# Mutations in a nanobody directed at COP9 signalosome complex subunit 3-like

Target sequence: AITTPAMAVSHIMLESYKKYILVSLILLGKVQQLPKYTSQIVGRFIKPLSNAYHELAQVYATNKPSELRNLVNKHSEMFNRDNNMGLVKQCLSSLYKKNIQRLTKVRRLLLGFWHHCSSEG

Starting nanobody sequence: EVQLVESGGGLVQPGGSLRLSCAASGFIFIFDVMSWVRQAPGKGLEWVSYIFPVDGTTNYADSVKGRFTISRDNSKNTLYLQMNSLRAEDTASYYCARLSLLLGFRVVWGQGTLVTVSS

The target, a bilaterian COP9 signalosome complex subunit 3-like protein, presents a largely helical site. Binder Val33, Trp47, Tyr50 and Leu99 surround target Ile12, and binder Phe31 rests against target Tyr20 and Val23. In the binder's CDR2 loop, Asp55 forms a salt bridge with target Lys19, while the CDR3 backbone hydrogen-bonds to target Thr38.

Every binding outcome here is a prediction drawn from a modelled interface; neither structures nor outcomes are measured. Each mutant is built on and compared with the incumbent, the best design so far. Numbering is sequential along each chain, and all mutations are in the binder.

## D55E + L102I + G104N

With D55E + L102I + G104N in place, the binder is predicted to underperform the incumbent by far. No reliable complex emerges. Glu55 keeps its charge but may be too long for the bridge to target Lys19, and Asn104 may crowd target Thr38.

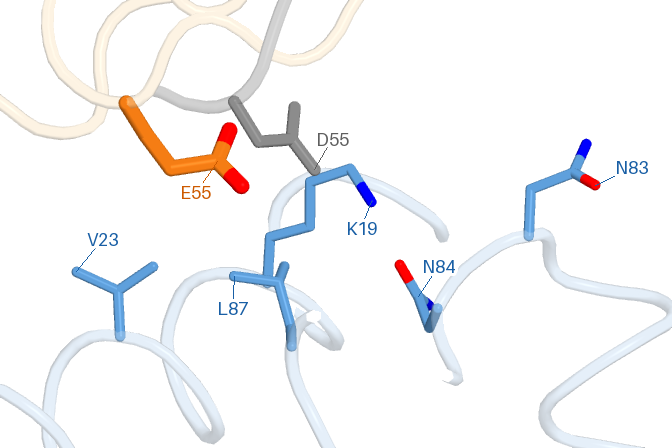
D55E near target Lys19 and Leu87, with the old side chain gray, the new one orange and target residues blue. Only one of the repeated predictions is pictured each time, with dashes for its possible hydrogen bonds; a bond that most other predictions lack is treated as absent in the text.

## F31E + Y50H

F31E + Y50H modifies the binder, and its predicted affinity falls sharply. The binding geometry is uncertain. Glu31 would put a charge against target Tyr20 and Val23, plausibly a costly one to bury, and His50 offers target Ile12 a smaller ring.

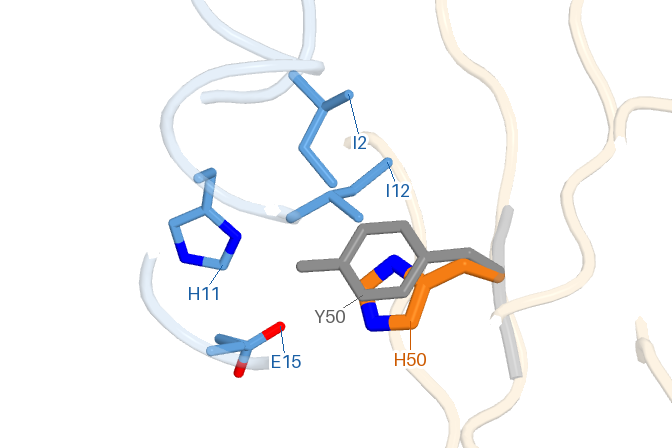
Y50H laid onto the earlier pose, beside target Ile12 and Glu15.

## F29S + L99F + L101I

The F29S + L99F + L101I mutant outperforms the incumbent in modelled binding and replaces it. Where Leu99 meets only target Ile12, the larger Phe99 also reaches target Val9 and Met13. Ile101 adds target Ser16 and Tyr17 to leucine's contacts. Broader packing may explain the gain, although Ser29, without lasting contacts, could act indirectly.

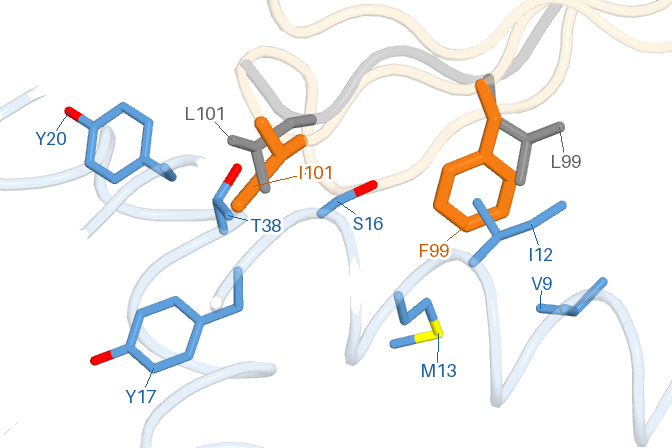
L99F and L101I with target Val9, Ile12, Met13 and Tyr17.

## D55Y + T57Q + N59L

Next is D55Y + T57Q + N59L, which greatly hurts predicted binding. Tyr55 stays against target Leu87 but, being neutral, gives up the salt bridge. Gln57 now lies against target Lys19, apparently without compensating, and position 59 remains peripheral.

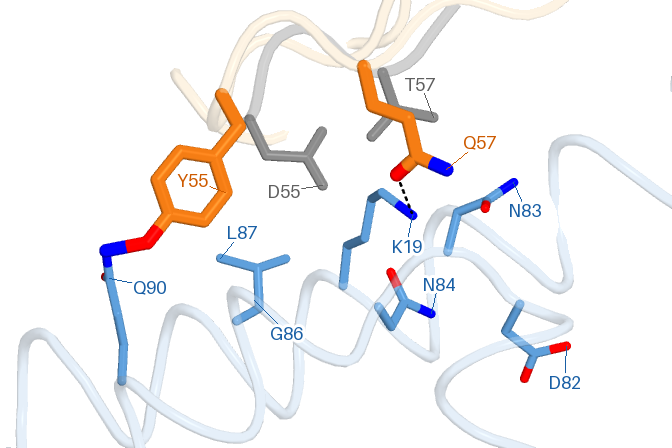
D55Y and T57Q near target Lys19 and Leu87.

## L103E + F105G

The consequence of L103E + F105G is a predicted gain in binding, and both mutations carry forward. Glu103 only grazes target Tyr37 and Thr38, while Gly105 sheds phenylalanine's packing against target Met13, Thr38, Ile41 and Val42. Binder Tyr50 switches its hydrogen bond from target His11 to Glu15. These contacts do not readily explain the gain.

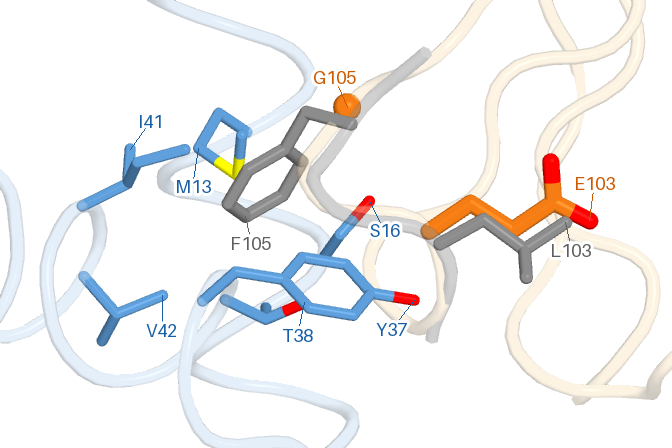
L103E and F105G with target Met13, Tyr37, Thr38 and Ile41.

## D55S + G104A

D55S + G104A registers a large regression in computed binding. Ala104 preserves the backbone bond to target Thr38 and adds packing there and at target Tyr37. The short, neutral Ser55 loses the salt bridge, and binder Thr57 also stops hydrogen-bonding to target Lys19, making CDR2 the likelier cause.

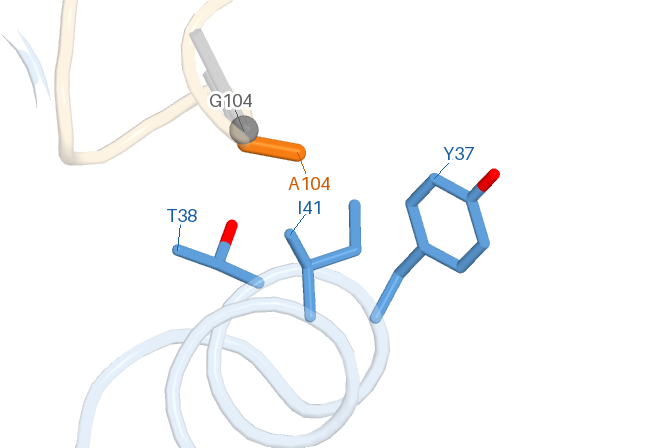
G104A beside target Tyr37, Thr38 and Ile41.

## F99L + I101L + G105F

With F99L + I101L + G105F in place, the binder is predicted to roughly match the incumbent, which stays. Leu99 loses target Met13, but Phe105 covers it, and Leu101 hydrogen-bonds through its backbone to target Thr38. These reversions to starting residues suggest that CDR3 can cover this surface in more than one way.

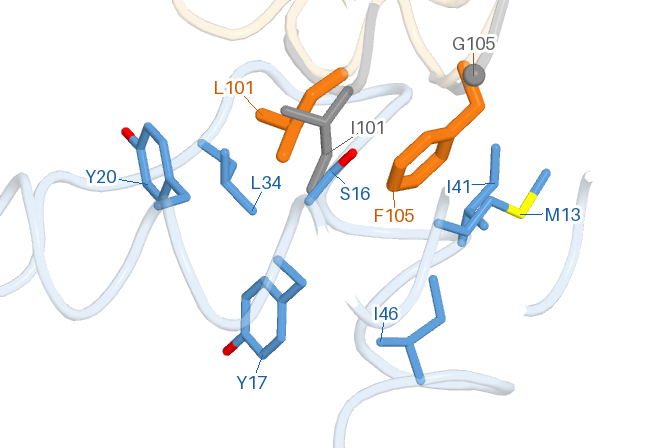
I101L and G105F with target Met13, Tyr20, Leu34 and Ile41.

## Y50H + V54Q + L102Y

Under Y50H + V54Q + L102Y, expected affinity drops steeply. His50 loses tyrosine's packing and hydrogen bond with target Glu15, and binder Trp47 loses target Pro5, Val9 and Ile12. That loosening seems to outweigh new contacts from Gln54 to target Lys19 and from Tyr102 to target Tyr20 and Leu34.

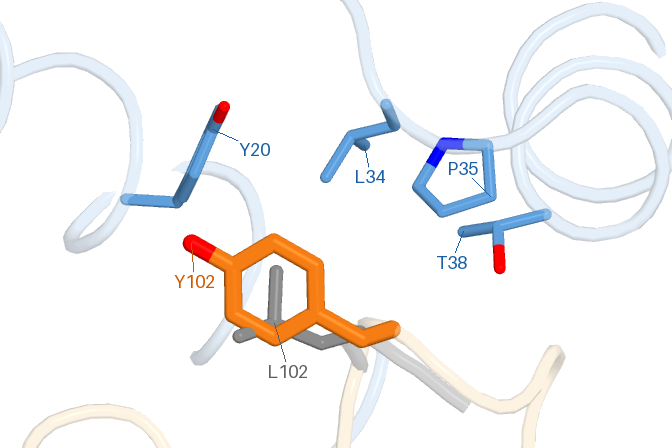
L102Y near target Tyr20, Leu34 and Thr38.

## F31L + I101L

Modelled binding of the F31L + I101L mutant roughly parallels that of the incumbent, which is retained. Leu31 still covers target Tyr20 and Val23, suggesting that a nonpolar side chain can serve without a ring. Leu101 exchanges target Met13 and Leu34 for target Tyr20 and Thr38.

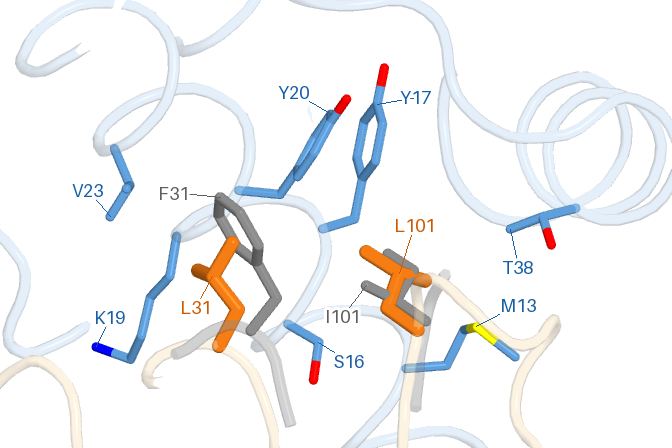
F31L and I101L with target Tyr17, Tyr20 and Val23.

## F31M + D55Y + G104T

The next mutant, F31M + D55Y + G104T, severely weakens predicted binding. Met31 keeps phenylalanine's contacts, and Tyr55 trades the salt bridge for hydrogen bonds to target Gly86 and Gln90. Thr104 loses the backbone bond to target Thr38, and binder Trp47 loses packing. The new bonds appear to be inadequate substitutes.

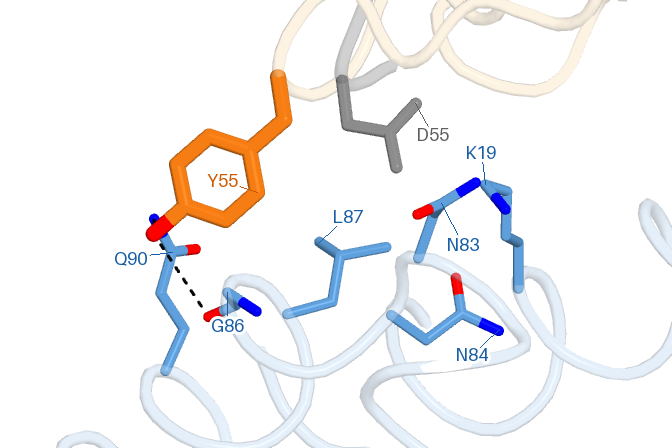
D55Y near target Lys19, Gly86, Leu87 and Gln90.

## F31Y + Y50F + L102A

F31Y + Y50F + L102A results in a large loss of computed affinity. Tyr31 gains a hydrogen bond to target Ser24, Phe50 lacks the hydroxyl that bonds to target Glu15, and Ala102 remains marginal. Binder Trp47 also loses its backbone bond to target Thr3, which may contribute.

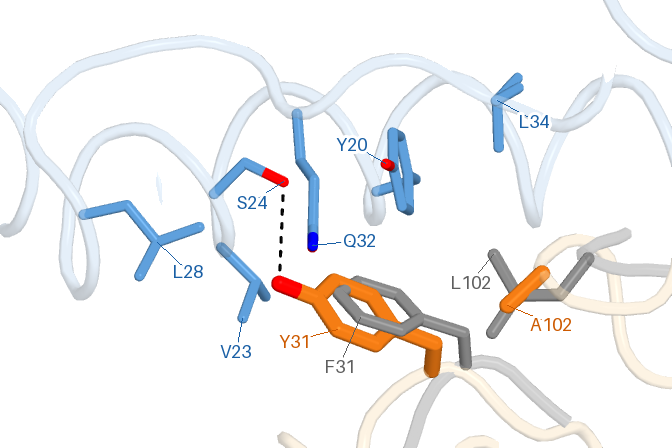
F31Y and L102A with target Tyr20, Ser24 and Leu34.

## Y50W + P53L + V107L

Y50W + P53L + V107L marks an improvement in predicted binding and becomes the incumbent. Trp50 lies against target His11 and Ile12 without bonding to target Glu15, so that bond appears dispensable. Leu53 has no lasting contact, and Leu107 only brushes target Val9. The broad indole ring is a plausible contributor, but its effect is not isolated.

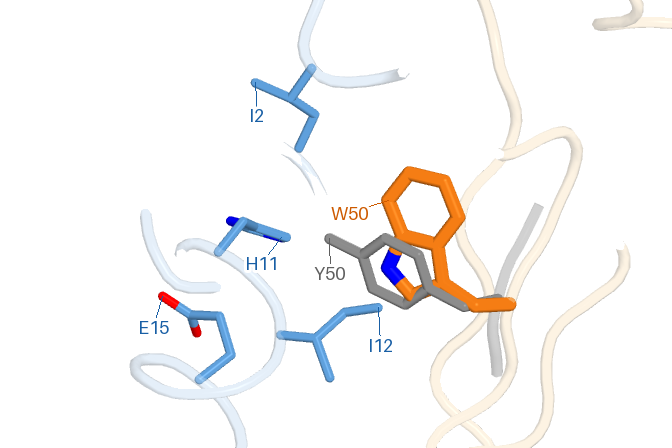
Y50W beside target His11, Ile12 and Glu15.

## S35I + V54N

With S35I + V54N in place, predicted binding falls far short of the incumbent's, and no dependable arrangement is found. Ile35 may crowd the residues around target Ile12, while polar Asn54 may suit target Val23 less than valine does.

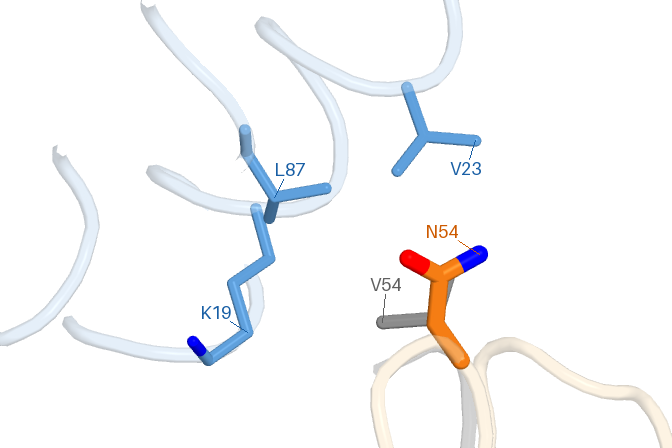
V54N laid onto the earlier pose, near target Lys19, Val23 and Leu87.

## I101V + G104D

When the binder takes I101V + G104D, its modelled affinity declines sharply. The shorter Val101 no longer reaches target Tyr17 or Leu34, and Asp104 touches target Thr38 without glycine's backbone bond. Either change could loosen CDR3.

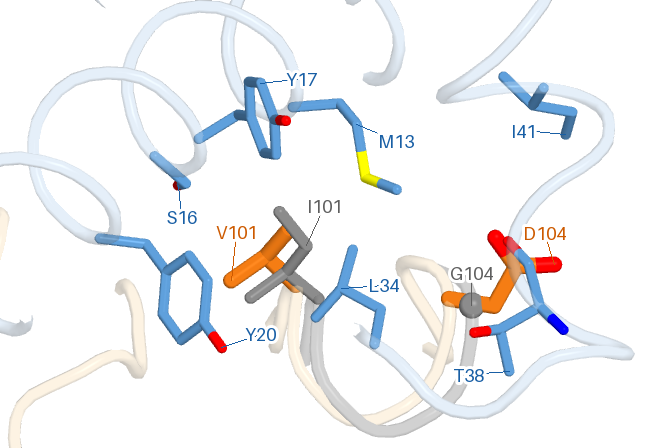
I101V and G104D with target Tyr17, Leu34 and Thr38.

## D55T + F99W

The D55T + F99W mutant greatly underperforms the incumbent in computed binding. Trp99 meets the same target residues as phenylalanine, Ile12 and Met13. Thr55 keeps the packing against target Lys19 and Leu87 but not the salt bridge, suggesting that charge matters, although tryptophan's bulk could also interfere.

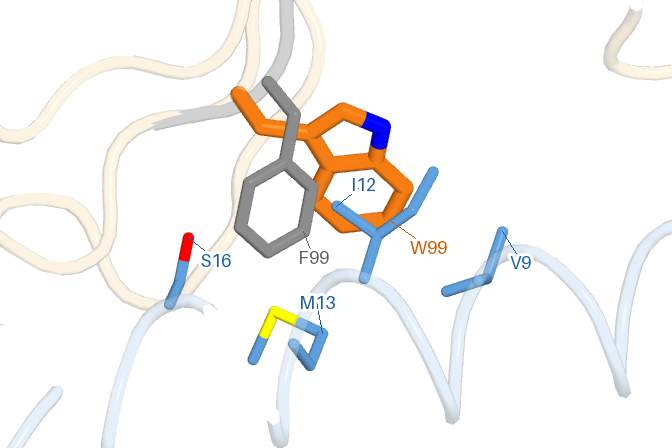
F99W beside target Ile12 and Met13.

## F31D + F99S + L102H

Next comes F31D + F99S + L102H, which badly hurts predicted binding. Asp31 scarcely reaches target Tyr20 and Val23, and Ser99 nearly loses target Ile12 and Met13. Uncovering these hydrophobic patches probably costs more than His102 recovers at target Tyr20.

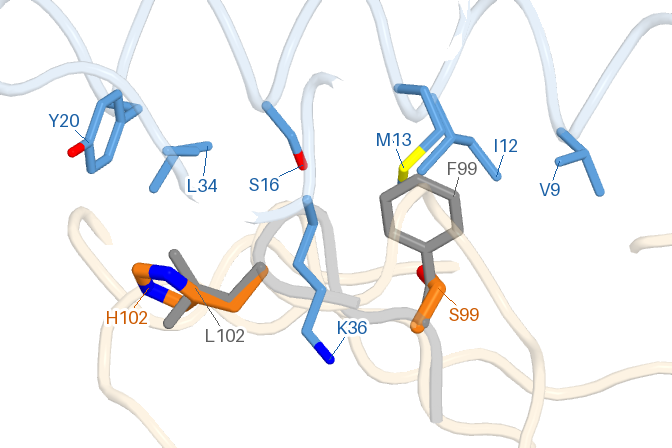
F99S and L102H with target Ile12, Met13 and Tyr20.

## I30V + F31Y + L102V

The consequence of I30V + F31Y + L102V is a loss of expected affinity. Val30 stays peripheral, Tyr31 retains target Tyr20 and Val23, and Val102 gains contact with target Tyr20. The contacts offer no clear explanation.

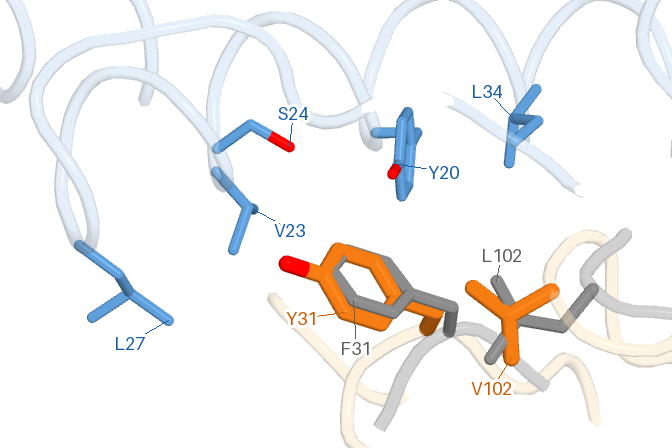
F31Y and L102V near target Tyr20, Val23 and Leu34.

## V33I + L53P + E103P

V33I + L53P + E103P registers a large regression in predicted binding, with no trustworthy model of the complex. Ile33 adds bulk at target Ile12, and Pro103 may disrupt the backbone bond that Glu103 makes to target Tyr37 in the incumbent. Pro53 restores the starting residue.

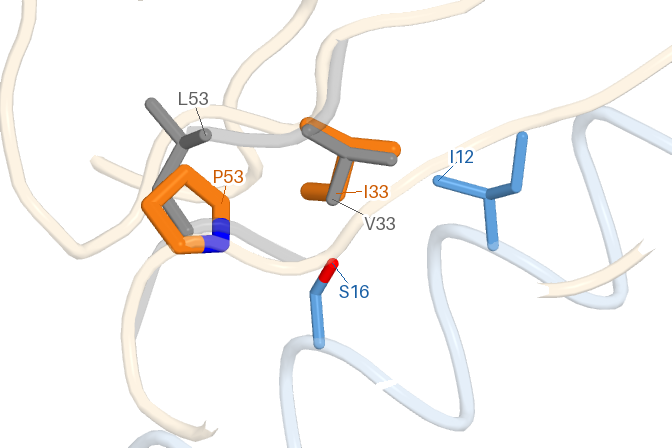
V33I and L53P laid onto the earlier pose, with target Ile12 and Ser16.

## The final design

The best design overall is the Y50W + P53L + V107L mutant, which also inherits F29S + L99F + L101I and L103E + F105G. It is predicted to bind far better than the starting nanobody, through a confidently modelled interface.

Final sequence: EVQLVESGGGLVQPGGSLRLSCAASGFISIFDVMSWVRQAPGKGLEWVSWIFLVDGTTNYADSVKGRFTISRDNSKNTLYLQMNSLRAEDTASYYCARFSILEGGRLVWGQGTLVTVSS

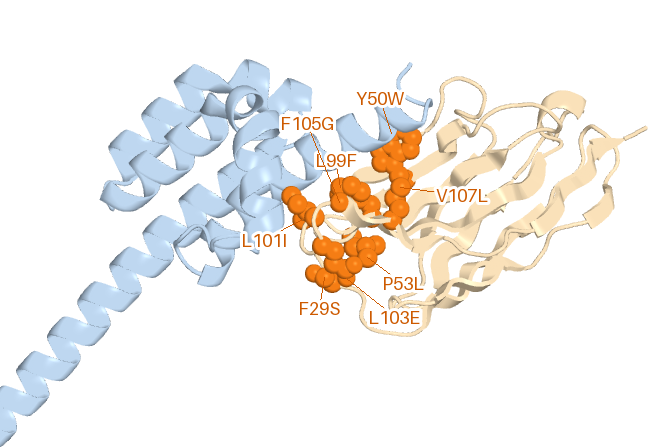
The whole final complex, with the target pale blue, the binder pale orange and side chains that differ from the start as orange spheres.

## What the target wants from a binder

The predictions favor hydrophobic coverage of the helical surface, though mutations come in groups, so individual preferences are inferred. Binder Val33, Trp50 and Phe99 enclose target Ile12, while framework Trp47 holds target Thr3, Pro5, Ala8 and Val9. Binder position 31 suits phenylalanine or leucine against target Tyr20 and Val23, and position 101 suits isoleucine or leucine beside target Ser16 and Tyr17.

The favored polar anchors are binder Asp55, bridging to target Lys19 alongside nonpolar binder Phe52 and Val54, and binder Gly104, whose backbone bonds to target Thr38. Every mutant replacing either anchor is predicted to bind far worse. The predictions also discourage acidic residues at binder position 31, smaller rings at 50, polar residues at 54 and shortened side chains such as Ser99 or Val101. Binder Leu102 is prudent to keep despite its slight contacts, since every mutant altering it ranks lower.